Scientist: The target is the ferric uptake regulation protein, a bacterial regulator of iron uptake. Where does our 92-residue minibinder sit on it?

Target: MKTRKPSASPSASARAAQEEALQEARRERLSALGLRVTPNRLAVLAVFEQATRALSHADIEAELPQAIDAVTLYRTLDALAEAGVLSKTVGDDRVSRYALMQQAAQHQGHAHFHCDDCGRVYCLPAKPPRQPAVPEGFAVAAVDLNVHGQCADCGSQPHAKMR

Starting binder: GTVEFVLPLNAVKVVKAKGLRFYFHIFDTKDGDRPVTAYNVETSLGFYNVIRPKDEKEATLRFKVYDEEAEVIFERLSEDEFNVKMRFLPIQ

In silico complex, binder last:
Amino acid sequence: MKTRKPSASPSASARAAQEEALQEARRERLSALGLRVTPNRLAVLAVFEQATRALSHADIEAELPQAIDAVTLYRTLDALAEAGVLSKTVGDDRVSRYALMQQAAQHQGHAHFHCDDCGRVYCLPAKPPRQPAVPEGFAVAAVDLNVHGQCADCGSQPHAKMR
Amino acid sequence: GTVEFVLPLNAVKVVKAKGLRFYFHIFDTKDGDRPVTAYNVETSLGFYNVIRPKDEKEATLRFKVYDEEAEVIFERLSEDEFNVKMRFLPIQ
């Protein structure tokens, strides 16, 4: 009986099996939240799983393999955000951006870095901000950290001065 | 216990623990021009990841699983293979 070490490059069949495993994970997560599993919700999740930053509606449209009409995409994003699958933030430019709700293992963060130059929003693995003092009888629902500045791609110039 | 396995780049490994399926998936990508690696775990409870520079050989991901903390240590063994070690710790 021959034994052979698998090739470093996966075959088309192996990639198909891997994609189906990822689809099964997505279906399981949606079902656990009581959400109806739809092709649009699965496609949107796949886009966010590949993302390294928060995405606007336009960013998501550009990454989708097939077009979803704008109203349907809005509803899909809002349904996923309402269920806690996505986080939604609105930047100073009044553009809504979405990201997968994530938990860093040691430091669950509600921290975002906003690049003032390119408009990208990055999810940071940061400790939650300390709860500020609030008046007696107030209940704090969340504390968010929003950092503004220049990302590394935009700040490649060594002596740019910002105000 | 501890679960340990080798995971090829872009492959999916499924591990059952704590009454859940844990789907492990690691891929290389870029953040702008910077090469990075995404270390992902998905369960019915959520999607958890950490993104680190590709030239860093080790990454750690921690996330809550019920009343415990899952700790996952990823070690790059080569361009296309990783060691993955998962254990559960009491929350402190």

Colleague: It lays its strands across a helix and neighboring loops. All structures and binding effects here are a prediction model's estimates, not measurements.

Scientist: The first candidate is p.Phe63Leu, at a binder strand position with no steady target contact. Does it strengthen binding?

Colleague: Yes, predicted binding strengthens greatly, making this the baseline. Leucine only grazes target Ala104, so the contacts don't explain the gain.

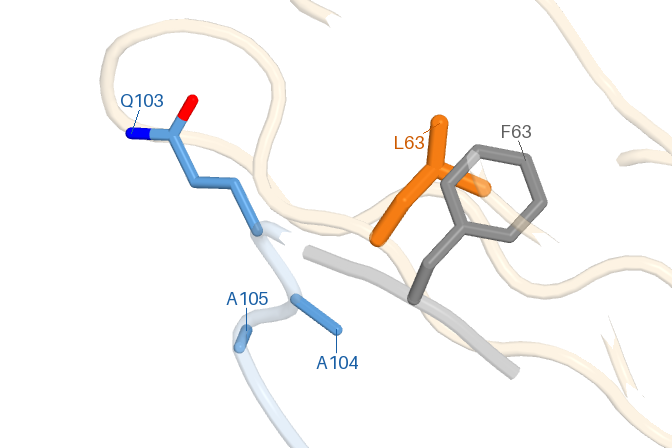
The p.Phe63Leu site, with the old side chain gray, the new one orange, and target Gln103, Ala104 and Ala105 blue. These views use one predicted model apiece and draw its polar contacts as dashes; a bond that most other predictions lack is treated as absent in the text.

Scientist: Binder His25, on a strand, rests against target Leu22. Is p.His25Val going to bind worse?

Colleague: Yes, far worse in the prediction, so histidine stays. No reliable pose emerges; perhaps valine is too short to reach the helix.

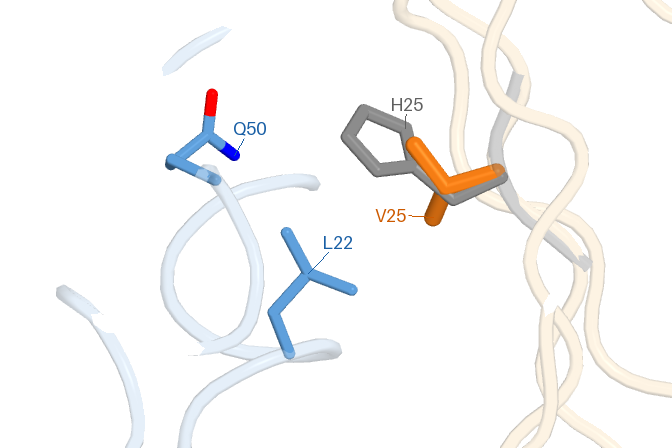
The p.His25Val variant laid onto the earlier pose, with target Leu22 and Gln50.

Scientist: The binder's strand residue Ile51 packs against target Thr52. How does binding shift, if at all, with p.Ile51Leu?

Colleague: Modelled binding shifts sharply downward. Leucine still meets Thr52, but the pose moves: binder Leu61 reaches target Gln106, while binder Asn49 loses its hydrogen bond to target Gln102. Isoleucine's shape probably matters.

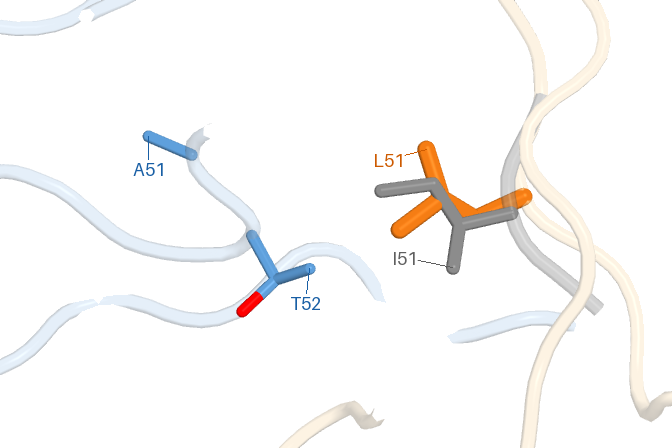
The p.Ile51Leu replacement beside target Ala51 and Thr52.

Scientist: Asp33, in a binder loop, lies near the like-charged target Asp153. Which direction does binding take with p.Asp33Gly?

Colleague: Upward: predicted binding improves, and this becomes the baseline. Glycine makes no lasting contact, and the pose adjusts. Removing the repulsion likely helps.

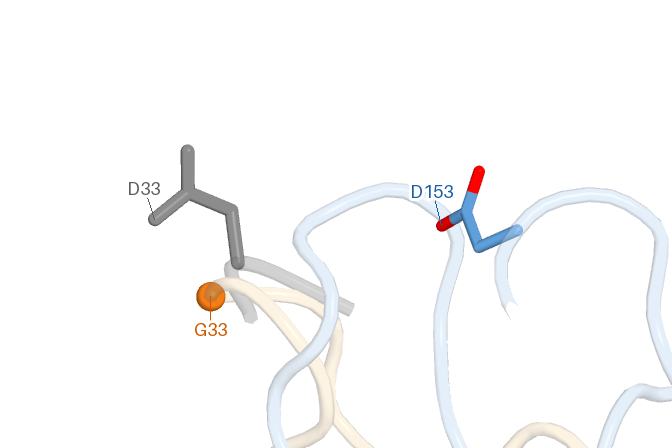
The p.Asp33Gly replacement with target Asp153.

Scientist: Binder Asn49 hydrogen-bonds from its strand to target Gln102. Would you keep p.Asn49His or drop it?

Colleague: Drop it; computed binding suffers badly. The binder can't be placed with confidence, possibly because the bulkier ring cannot reproduce the amide's bond.

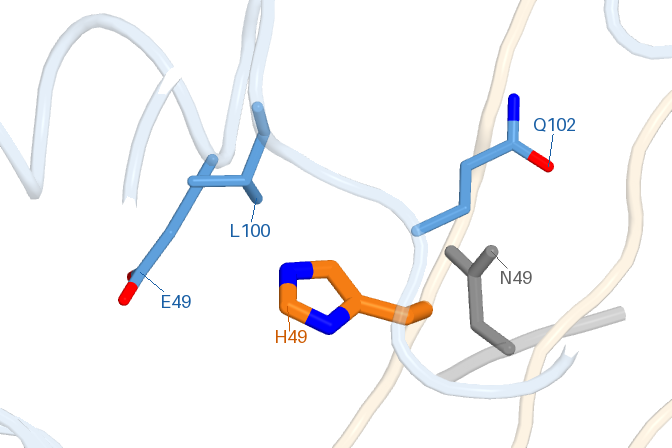
The p.Asn49His replacement with target Glu49, Leu100 and Gln102.

Scientist: The binder's strand residue Glu42 touches target Ala25 and forms a salt bridge with target Arg29, close to target Glu49. Does p.Glu42Gln strengthen binding?

Colleague: Yes, it is predicted to, and it joins the baseline. Glutamine keeps the Ala25 contact and hydrogen-bonds to both Arg29 and Glu49, while binder Asn40 gains a bond to that glutamate's backbone. A neutral amide probably suits these opposite charges because it can partner both and repels neither.

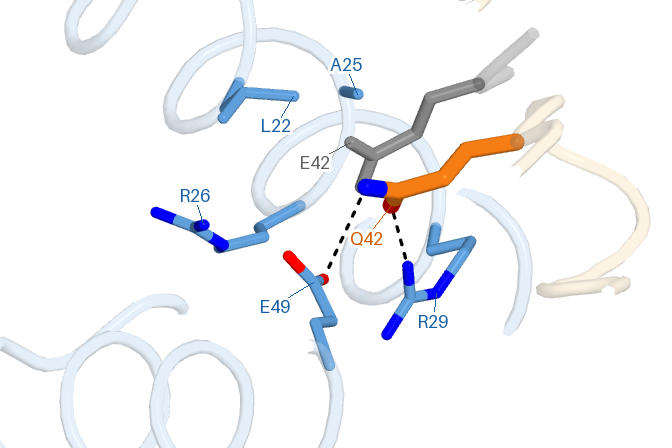
The p.Glu42Gln replacement with target Ala25, Arg29 and Glu49.

Scientist: Leu45, in a binder loop, has no consistent target partner. Is p.Leu45Pro going to bind worse?

Colleague: Yes, much worse, as modelled. Proline brushes target Glu49 and the pose changes. Its rigid ring may distort the loop.

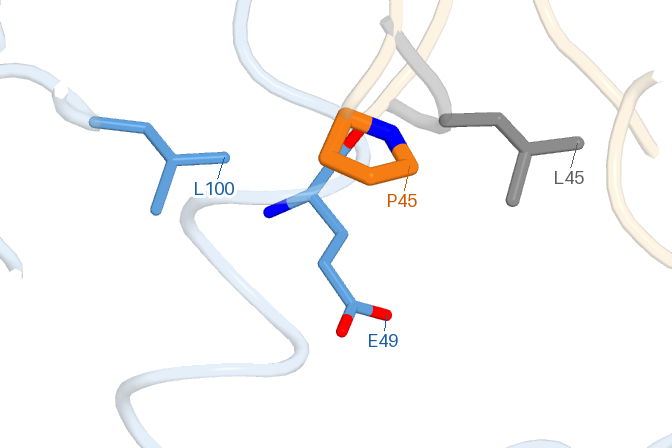
The p.Leu45Pro site with target Glu49 and Leu100, the old binder laid onto the new pose.

Scientist: In the same loop, binder Ser44 leans on target Glu28. How does binding shift with p.Ser44Pro?

Colleague: Predicted binding hardly shifts, so serine stays. Proline keeps that contact, suggesting this position tolerates a constrained backbone.

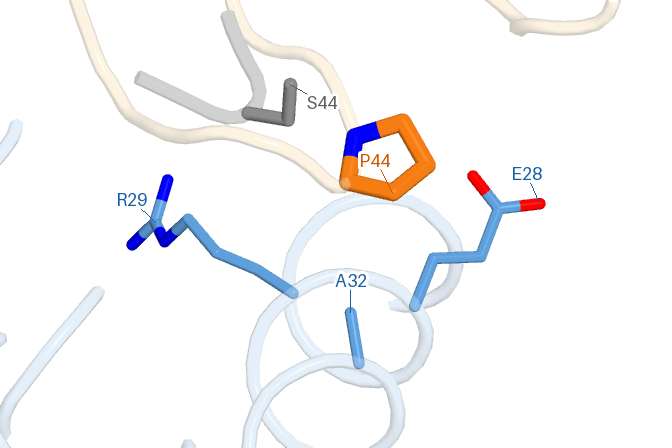
The p.Ser44Pro replacement with target Glu28, Arg29 and Ala32.

Scientist: Phe27, on a binder strand, lies against target Gln50. Which way does p.Phe27Arg move binding?

Colleague: Downward: expected binding deteriorates. Arginine still packs there, and hydrogen-bonds to Gln50 and the target backbone at Glu49 and Gln50. Binder Leu45 gains a backbone bond to target Arg29, but Arg29 loses its bond to binder Gln42 and its packing with binder Phe47. Binder Asn40's bond also disappears. These losses may outweigh the gains.

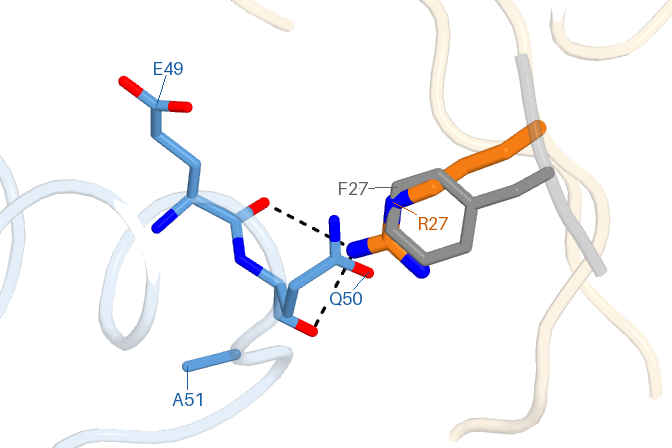
The p.Phe27Arg replacement with target Glu49, Gln50 and Ala51.

Scientist: The binder's strand residue Arg34 touches target Ala152 and forms a salt bridge with target Asp153. Keep p.Arg34His or drop it?

Colleague: Either way; computed binding is similar, so the baseline stands. The pose moves and histidine holds neither contact, so the bridge seems dispensable.

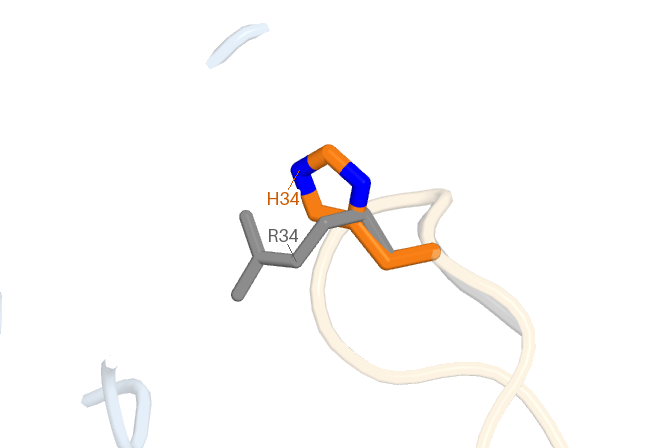
The p.Arg34His site, with the old binder laid onto the new pose.

Scientist: Binder Gly46, on a strand, just grazes target Arg29. Does p.Gly46Ile strengthen binding?

Colleague: No, predicted binding gets far weaker. Isoleucine also only grazes Arg29, and the binder repositions. The backbone may need glycine's flexibility or small size.

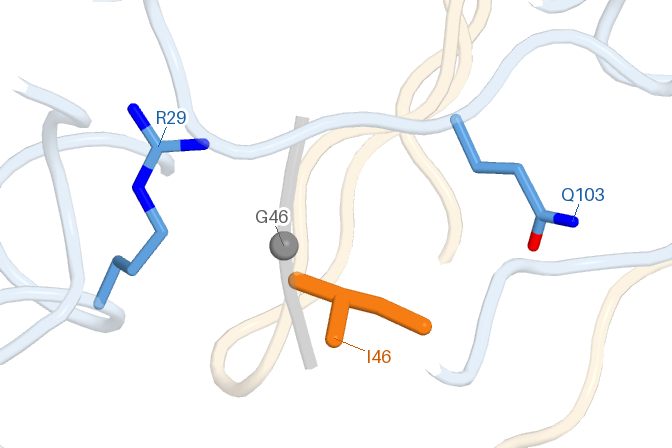
The p.Gly46Ile replacement with target Arg29 and Gln103.

Scientist: Further along that strand, binder Tyr48 packs against target Gln103. Is p.Tyr48Gln going to bind worse?

Colleague: No, about equally in the model, so tyrosine stays. Glutamine touches and hydrogen-bonds to target Gln102, and bonds to the target backbone at Gln103 and Ala104. Binder Asp31 gains a bond to target Tyr122, and the binder backbone at Ser44 and Leu45 bonds to target Arg29. However, binder Gln42 loses its Arg29 bond, and binder Phe47 leaves target Arg29 and Glu49. The changes apparently cancel.

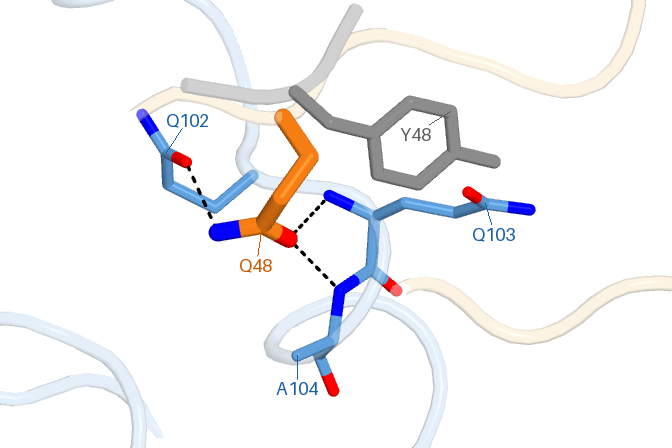
The p.Tyr48Gln replacement with target Gln102, Gln103 and Ala104.

Scientist: Ile91, in a binder loop, makes no steady target contact. How does binding shift with p.Ile91Leu?

Colleague: It isn't expected to shift appreciably, and the baseline holds. Leucine finds no partner either, which is presumably why.

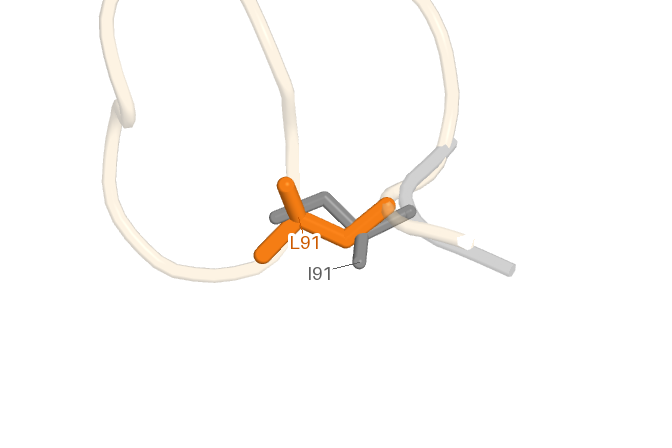
The p.Ile91Leu site, with the old binder laid onto the new pose.

Scientist: The binder's loop residue Ala11 lightly touches target Gln18. Which direction does binding take with p.Ala11Glu?

Colleague: No clear change is predicted, so alanine stays. Glutamate packs against Gln18, but the pose moves and binder Asn49 loses its bond to target Gln102, perhaps offsetting the gain.

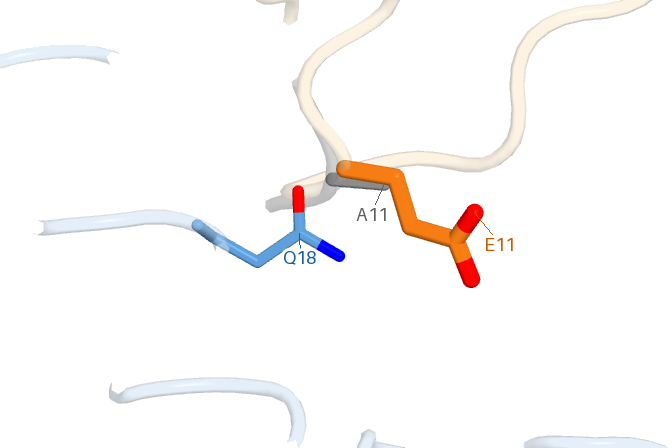
The p.Ala11Glu replacement beside target Gln18.

Scientist: Back at binder Ile51, which rests on target Thr52, would you keep p.Ile51Glu or drop it?

Colleague: Drop it; modelled binding suffers heavily, and no dependable pose emerges. Charge probably suits this spot poorly, though leucine's result suggests that being hydrophobic isn't enough.

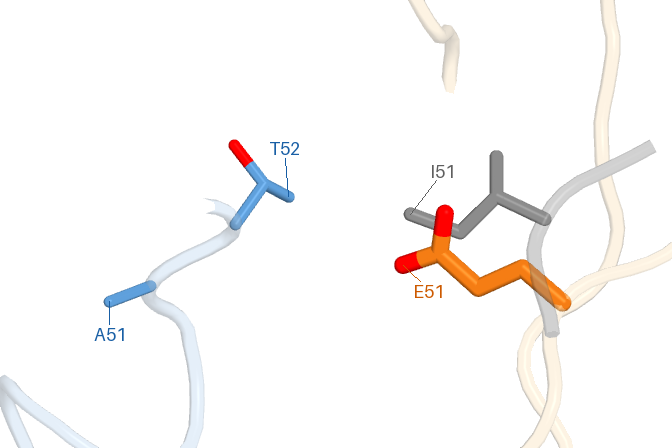
The p.Ile51Glu replacement with target Ala51 and Thr52.

Scientist: Which candidate comes out best overall?

Colleague: The one combining p.Phe63Leu, p.Asp33Gly and p.Glu42Gln. It is predicted to bind far better than the start, with a confidently modelled interface.

Final binder: GTVEFVLPLNAVKVVKAKGLRFYFHIFDTKDGGRPVTAYNVQTSLGFYNVIRPKDEKEATLRLKVYDEEAEVIFERLSEDEFNVKMRFLPIQ

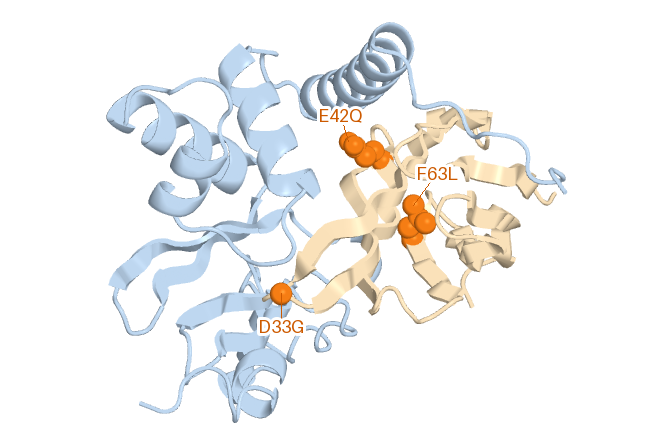
The final complex, with the target pale blue, the binder pale orange, and side chains that differ from the start as orange spheres.

Scientist: So what does this target want from a binder?

Colleague: The predictions favor covering its helix from Gln18 to Glu28 with binder Val12, Tyr23 and His25, while binder Arg21 pairs with Glu28. Hydrophobic binder side chains carry the adjoining surface: Phe27 on target Gln50, Phe47 on target Arg29, Glu49 and Leu100, and beta-branched Ile51 on target Thr52.

They also favor neutral amides, with binder Gln42 between target Arg29 and Glu49 and binder Asn49 facing target Gln102, plus leucine over phenylalanine at binder position 63. They argue against acids close to target Glu49 or Asp153 and, in the binder, against proline at 45, bulk at 46, valine at 25, or trading established packing for extra hydrogen bonds.